A tyrosine, with a phenylalanine one helical turn away, gives an aromatic edge to an otherwise largely acidic site on a putative pre-16S rRNA nuclease from a Clostridiales bacterium. Here a 66-residue helical minibinder is edited against that site. All the structures and outcomes that follow are computed, and none is measured.

Target sequence: MQYFRKMGIDYGKARMGVAFSDLSCTIASADHIYKTQTEEKDLQYFKSLIAQKSVNLVVFGLPLNADGTVCEMTEVVQSFANKLKDFANVEVAFQDERYTSFEAEEYLKEAGIKWEKRKELLDKVSAQIILQNYLDEHPKQ

Starting binder: SEIREEIRQLRIVVRMLYAKLRAYERHRDRFTREERRRKKRVARRRLREVYARIRELRAELARLEQ

Structure prediction before any mutation:
Amino acid sequence: MQYFRKMGIDYGKARMGVAFSDLSCTIASADHIYKTQTEEKDLQYFKSLIAQKSVNLVVFGLPLNADGTVCEMTEVVQSFANKLKDFANVEVAFQDERYTSFEAEEYLKEAGIKWEKRKELLDKVSAQIILQNYLDEHPKQ
Amino acid sequence: SEIREEIRQLRIVVRMLYAKLRAYERHRDRFTREERRRKKRVARRRLREVYARIRELRAELARLEQ
């Protein structure tokens, strides 16, 4: 039986956080930060990475205003996700990321990480939390 | 050893789920009542699923080490 990973992306104009699931799609792990280039280079990069890691679904964090209304970054992320879907022939999904910082902070506190280090690590774990939330809300059953 | 590593990874998921439940309590003013109830329900269901998987893996490990 062929197994696939899920990928999580915390999209940003300067940097993108990247996370992958394990093959059972139970656990998300932060993998790296990708420095955003041109759209063409970014699409090529992710297409190659999707093939390398056997990814069948890419979960994007969906940036929203605090009140839940769309902002320009919402449209930017949705546009990139749709282009990647077509370019890499992969499914995409969106995960509301408004509460990700609160969840990440409590997670880092549970791990015993001090306040100063928590602020540094939040940027690095955001994609992990986005993907983990998706996996928890959409189990394979 | 691979079984032990999977158990360790699943215990990380358990810690994340408890952290989520703590976040929903500590920051309840940031969620609607319906949204918070749904998120708690998801987290509790996942805890049951992950603990059940950990139990399966522990039983398998015990058989292999006997």
């Amino acid at each position: 039986m062929q197994y696939f990973r899920k990928m999580g992306i915390d999209y940003g104009k300067a940097r993108m956080g990247v996370a992958f699931s394990d093959l059972s799609c139970t656990i998300a792990s932060a993998d790296h930060i990708y420095k955003t280039q041109t759209e063409e280079k970014d699409l090529q990069y992710f297409k190659s990475l999707i093939a390398q890691k056997s990814v069948n679904l890419v979960v994007f964090g969906l940036p929203l205003n605090a009140d839940g209304t769309v902002c320009e970054m919402t449209e930017v992320v949705q546009s990139f996700a749709n282009k990647l879907k077509d370019f890499a022939n992969v499914e995409v999904a969106f995960q509301d990321e408004r509460y990700t910082s609160f969840e990440a902070e409590e997670y880092l506190k549970e791990a015993g990480i001090k306040w100063e280090k928590r602020k540094e690590l939040l940027d690095k774990v955001s994609a992990q939390i986005i993907l983990q939330n998706y996996l928890d809300e959409h189990p394979k059953q | 050893s691979e079984i032990r590593e999977e158990i360790r990874q699943l215990r990380i998921v358990v810690r994340m789920l408890y952290a989520k439940l703590r976040a929903y309590e500590r920051h309840r003013d940031r969620f609607t009542r319906e949204e918070r109830r749904r998120k708690k329900r998801v987290a509790r269901r996942r805890l049951r699923e992950v603990y059940a998987r950990i139990r399966e893996l522990r039983a398998e490990l015990a058989r292999l080490e006997q």

The binder's first helix runs from the target's Ile27, past Tyr107, Glu106 and Glu103, to the aromatic pair, Tyr99 and Phe102. Its second helix presents basic side chains to Asp136 and Glu137. Residues numbered above 66 belong to the target, and lower numbers belong to the binder unless stated otherwise. Each step edits the template, the best design so far, and is compared with it.

Step 1, Leu17Met/Ala19Met, gives a poorer predicted binder. Both edits, in the first helix, add contact: Met17 settles against Asp136, and Met19 extends to Glu110. But Val13 leaves the target's Ile27, and Arg22 and Arg26 no longer lie against Glu106, suggesting that the new side chains unseat the helix.

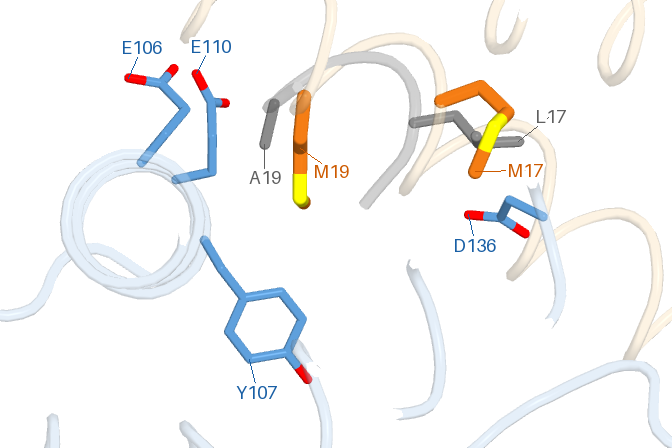
Ala19Met and Leu17Met beside Glu106, Tyr107, Glu110 and Asp136, with old side chains gray, new ones orange and target residues blue. Throughout, dashed lines are the polar contacts of just the one model drawn; the text follows the consensus of the predictions, so the two can differ.

Asp29Glu/Lys39Ala, in step 2, leaves predicted binding about the same. Position 29 has no lasting contact either way. In the second helix, Ala39 gives up lysine's contact with Tyr99 and its salt bridge to Glu137, so these appear dispensable, perhaps offset by a new bridge from Arg22 to Glu106.

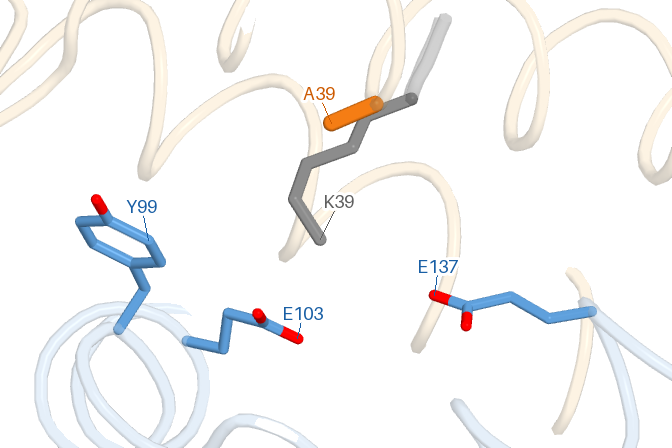
Lys39Ala with the target's Tyr99, Glu103 and Glu137.

Step 3 tries Arg30Lys/Lys39His, and the calculation has no real preference. Lys30, at the end of the first helix, keeps arginine's backbone hydrogen bond with Tyr99 and its contact with Phe102. His39 only grazes Glu137, again suggesting that this salt bridge is optional.

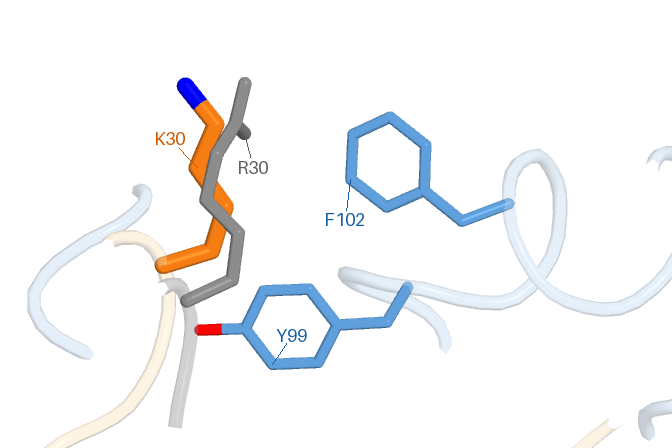
Arg30Lys next to the target's Tyr99 and Phe102.

In step 4, Gln9Asn/Leu10Asp performs much like the template in silico. Early in the first helix, Asn9 rests on the target's Ile27 as glutamine does. Leu10 only brushes the target's Thr26 and Ile27, so aspartate has little to lose there.

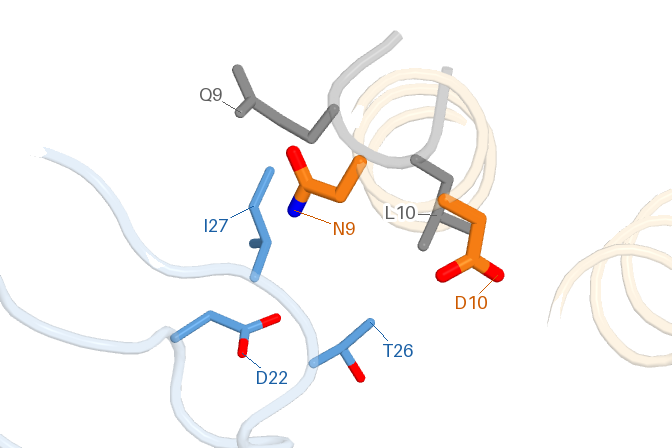
Gln9Asn and Leu10Asp near the target's Asp22, Thr26 and Ile27.

Step 5, Lys20Val/Arg22Gln, is predicted to bind far worse, and no reliable complex emerges. In the template, Lys20 lies along Glu103, hydrogen-bonds to Asn133 and pairs with Asp136, while Arg22 pairs with Glu110. Removing two positive charges that face an acidic surface is a plausible cause, though their shares cannot be separated.

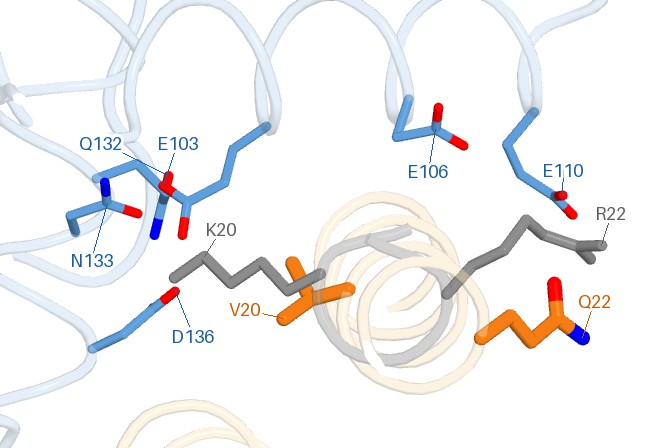
Lys20Val and Arg22Gln with the target's Glu103, Glu106, Glu110, Gln132, Asn133 and Asp136.

Gln9Gly/Phe31Tyr, step 6, is a better predicted binder and becomes the template. Gly9 nearly lets go of the target's Ile27, while Tyr31, in the loop between the helices, keeps phenylalanine's contact with Tyr99. Val13 gains Gln132 and Met16 gains Ile129, though Tyr24 loses its grip on Glu103. A subtle reseating may be responsible, but neither edit can take the credit alone.

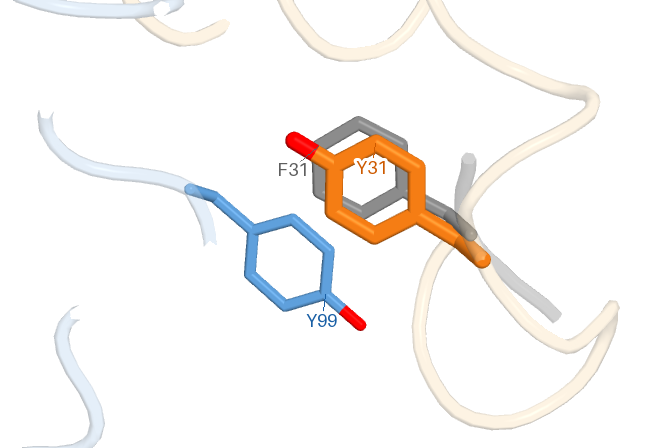
Phe31Tyr beside the target's Tyr99.

The calculation strongly disfavors step 7, Glu6Trp/Lys20Tyr, and finds no convincing placement for it. Glu6 is peripheral, just skimming the target's Ile27. Tyrosine at 20, like valine earlier, cannot form a salt bridge with Asp136, which points toward the lost lysine, although the bulky tryptophan may contribute.

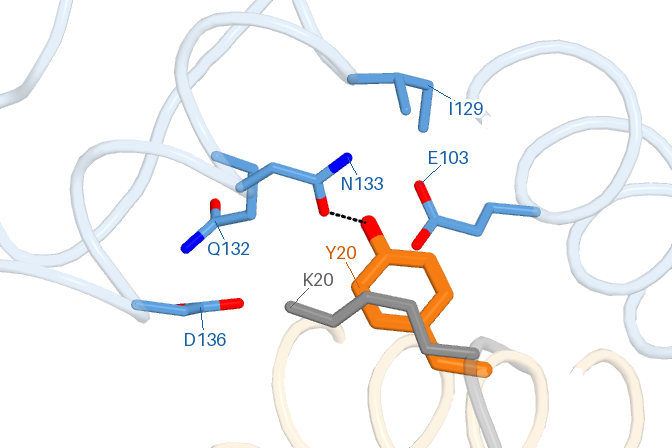
Lys20Tyr among the target's Glu103, Ile129, Gln132, Asn133 and Asp136.

Step 8 brings Leu17Lys/Arg38Tyr, with little change in predicted binding. Where leucine hardly reaches Asp136, Lys17 forms a salt bridge with it and hydrogen-bonds to Asn133. Lys20 loses its own bridge to Asp136, so one lysine may simply be standing in for another. Position 38 stays at the fringe of Glu137.

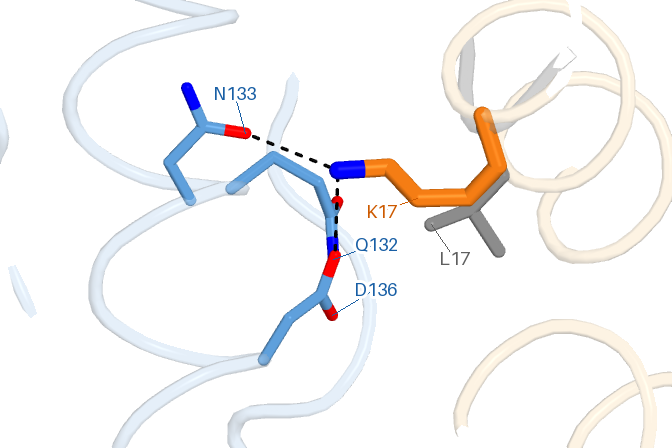
Leu17Lys with the target's Gln132, Asn133 and Asp136.

Ala23Tyr/Val42Met, step 9, underperforms badly in silico, leaving the binder's position uncertain. The template's Ala23 sits against Phe102 and Glu103, where a tyrosine ring probably has no room. Val42, in the second helix against Glu137, also grows and may share the blame.

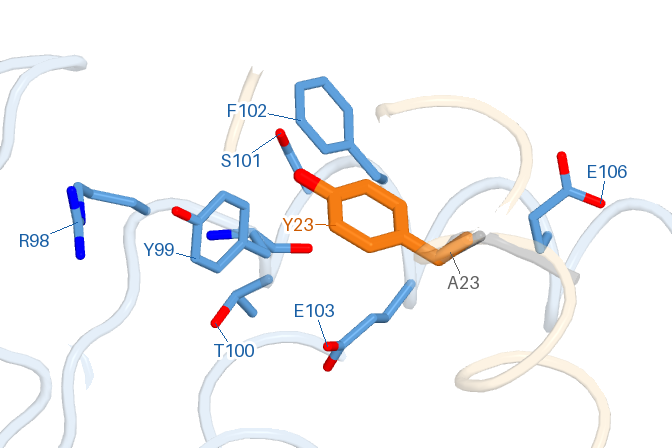
Ala23Tyr, with the variant laid onto the earlier design's pose, beside target residues including Tyr99, Phe102, Glu103 and Glu106.

In step 10, Arg22Glu/Tyr24Ile is expected to hurt considerably. Arg22 forms salt bridges with both Glu106 and Glu110, whereas Glu22 puts a negative charge next to Glu106. Ile24 gives up only a faint contact with Glu103, making the charge reversal the likelier cause.

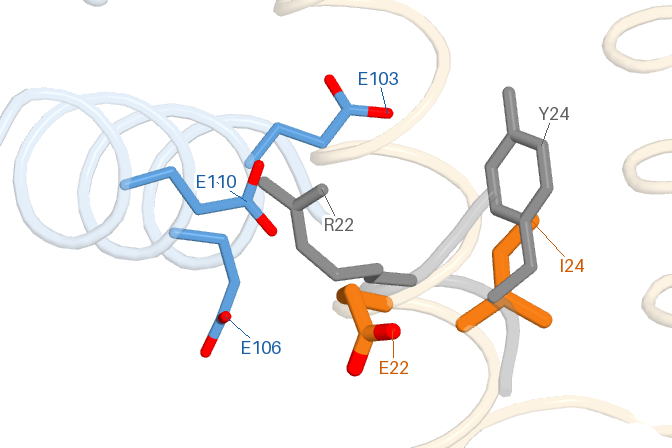
Arg22Glu and Tyr24Ile facing the target's Glu103, Glu106 and Glu110.

Step 11, Met16Asn/Arg38Ile, makes a much poorer predicted binder, with no dependable binding mode. In the template, Met16 nestles among Tyr107, Gln128, Ile129 and Gln132, a space that short, polar asparagine is unlikely to fill. Arg38 is marginal and gave way to tyrosine in step 8 without evident cost, so suspicion falls on position 16.

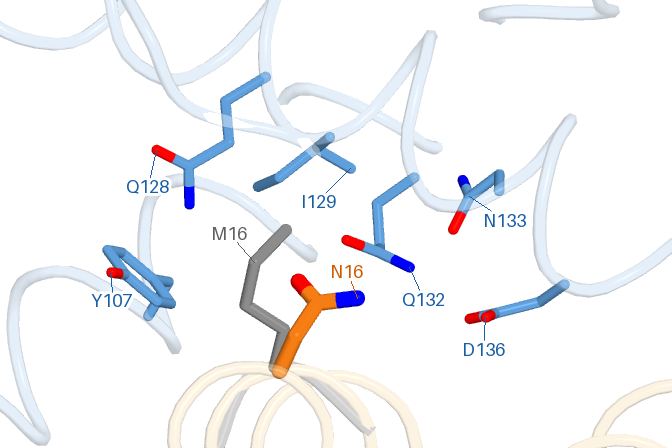
Met16Asn with the target's Tyr107, Gln128, Ile129, Gln132, Asn133 and Asp136.

Arg38Lys/Val42Thr is expected neither to help nor to hurt in step 12. Lys38 drops a weak contact with Glu137, and Thr42 meets that glutamate more lightly than valine does. This stretch of the second helix seems tolerant of conservative edits.

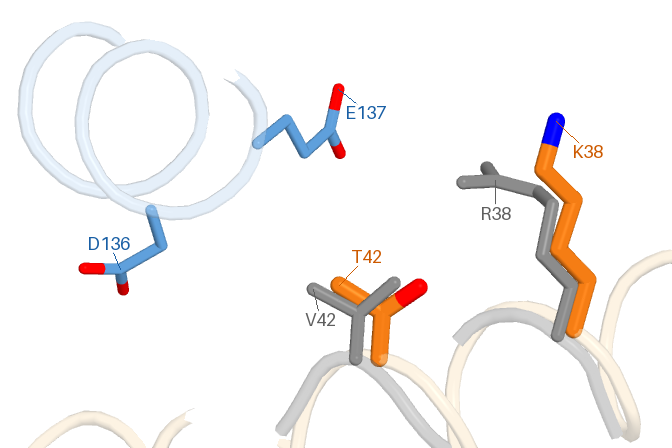
Val42Thr and Arg38Lys near the target's Asp136 and Glu137.

Step 13, Leu17Phe/Ala23Val, is heavily disfavored by the calculation. Phe17 reaches the target's Ile27 and Gln132, but Leu10 and Val13 lose those respective partners. Val23 trades Phe102 for Glu106, and Lys20 loses its bridge to Asp136. Extra bulk at either position could be displacing the first helix.

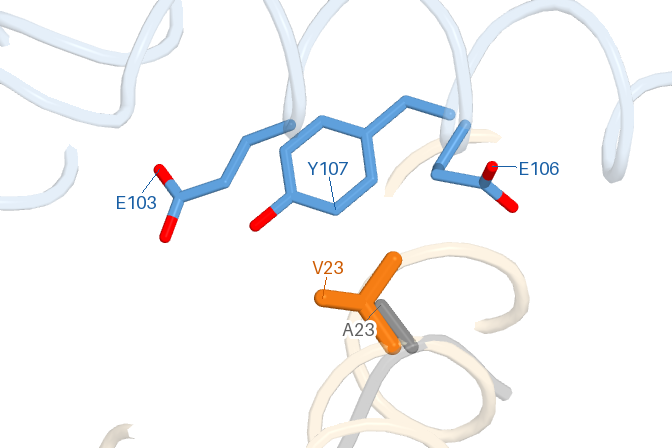
Ala23Val, with the old binder laid onto the new pose, beside the target's Glu103, Glu106 and Tyr107.

With Ala19Gly/Lys39His, step 14 is predicted to bind much worse. Alanine's methyl group fits against Glu106 and Tyr107, while glycine scarcely meets Glu106 and tends to destabilize helices. His39 loses Tyr99, but the same edit was tolerated on the earlier template, making Gly19 the stronger suspect.

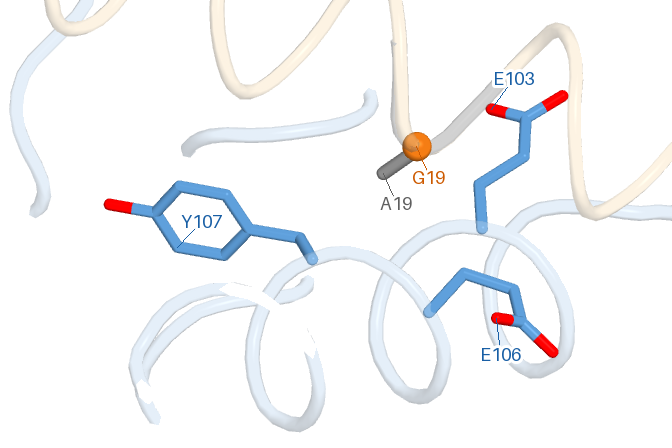
Ala19Gly with the target's Glu103, Glu106 and Tyr107.

Ile12Val/Lys39Glu, step 15, falls far short of the template in silico and yields no trustworthy complex. Ile12 has only glancing contacts with Tyr107 and Gln128, and Lys39 leans on Tyr99. Since alanine and histidine can be accommodated at 39, the trouble may be a new negative charge near Glu137, though Val12 cannot be excluded.

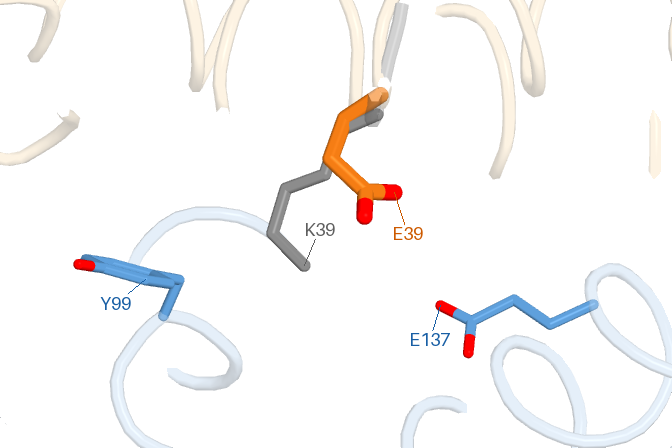
Lys39Glu between the target's Tyr99 and Glu137.

Step 16, Ile12Gln/Arg30Glu, is favored by the calculation, and both edits join the template. Gln12 replaces isoleucine's glancing contacts with a hydrogen bond to the backbone of the target's Ala28. Glu30 keeps Phe102 but loses the backbone hydrogen bond with Tyr99. The new bond at 12 could explain the gain; the contacts show no obvious benefit at 30.

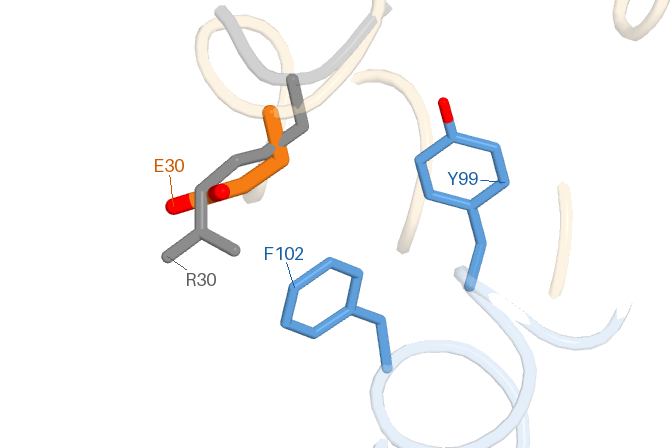
Arg30Glu beside the target's Tyr99 and Phe102.

In step 17, Gly9Ile/His27Tyr is predicted to bind better and is carried forward. Ile9 supplies a hydrophobic partner for the target's Ile27, which glycine hardly reaches and Gln12 now also meets. The binder's Tyr27 keeps histidine's contact with Phe102 and extends to Glu106. Closer packing at both ends of the first helix may account for the result.

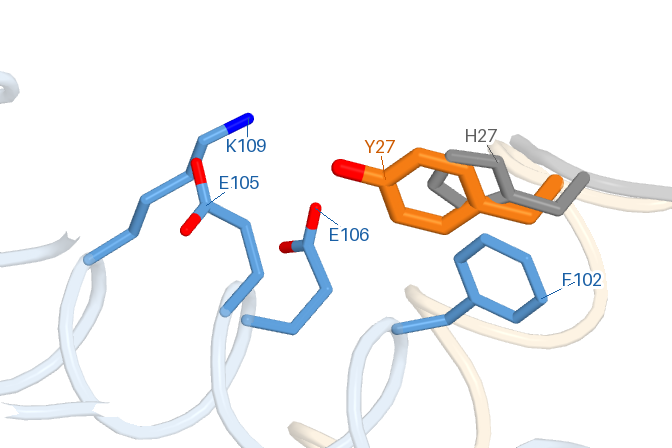
His27Tyr with the target's Phe102, Glu105, Glu106 and Lys109.

This design is the best overall and a far better predicted binder than the start, with a confidently modelled interface. It carries Gln9Ile/Ile12Gln/His27Tyr/Arg30Glu/Phe31Tyr. In its model, Tyr31 hydrogen-bonds to Glu103, while Gln12's bond to the target's Ala28 no longer appears.

Final binder: SEIREEIRILRQVVRMLYAKLRAYERYRDEYTREERRRKKRVARRRLREVYARIRELRAELARLEQ

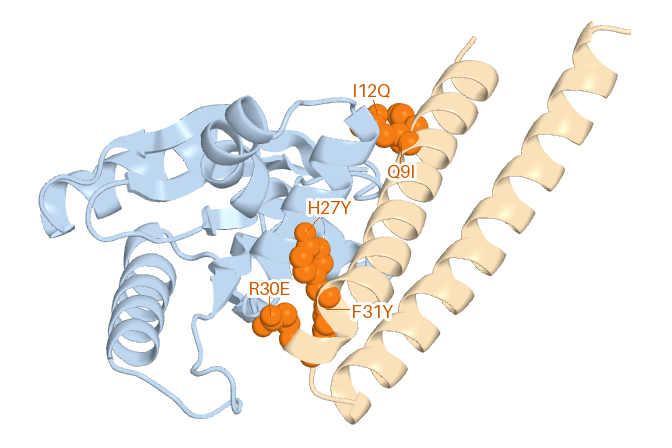
The whole final complex, with the target pale blue, the binder pale orange and side chains that differ from the start as orange spheres.

For this target, the predictions favor a closely seated first helix, with the caveat that every edit is tested in a pair. Its core is a long hydrophobic side chain at 16, against Tyr107, Gln128 and Gln132, and alanines at 19 and 23. Positive charges flank that core, with Lys20 reaching Asn133 and Asp136, and Arg22 and the unedited Arg26 meeting Glu110 and Glu106. At the ends, the best design places Ile9, Gln12 and Val13 on the target's Ile27, and tyrosines at 27 and 31 on Phe102 and Tyr99.

The second helix looks more forgiving, though the unedited Arg46 still pairs with Asp136 in the final model. The calculations argue against resizing the two alanines, putting a short polar residue at 16, removing the positive charge at 20 or 22, and placing glutamate at 22 or 39, where it faces the target's own acids.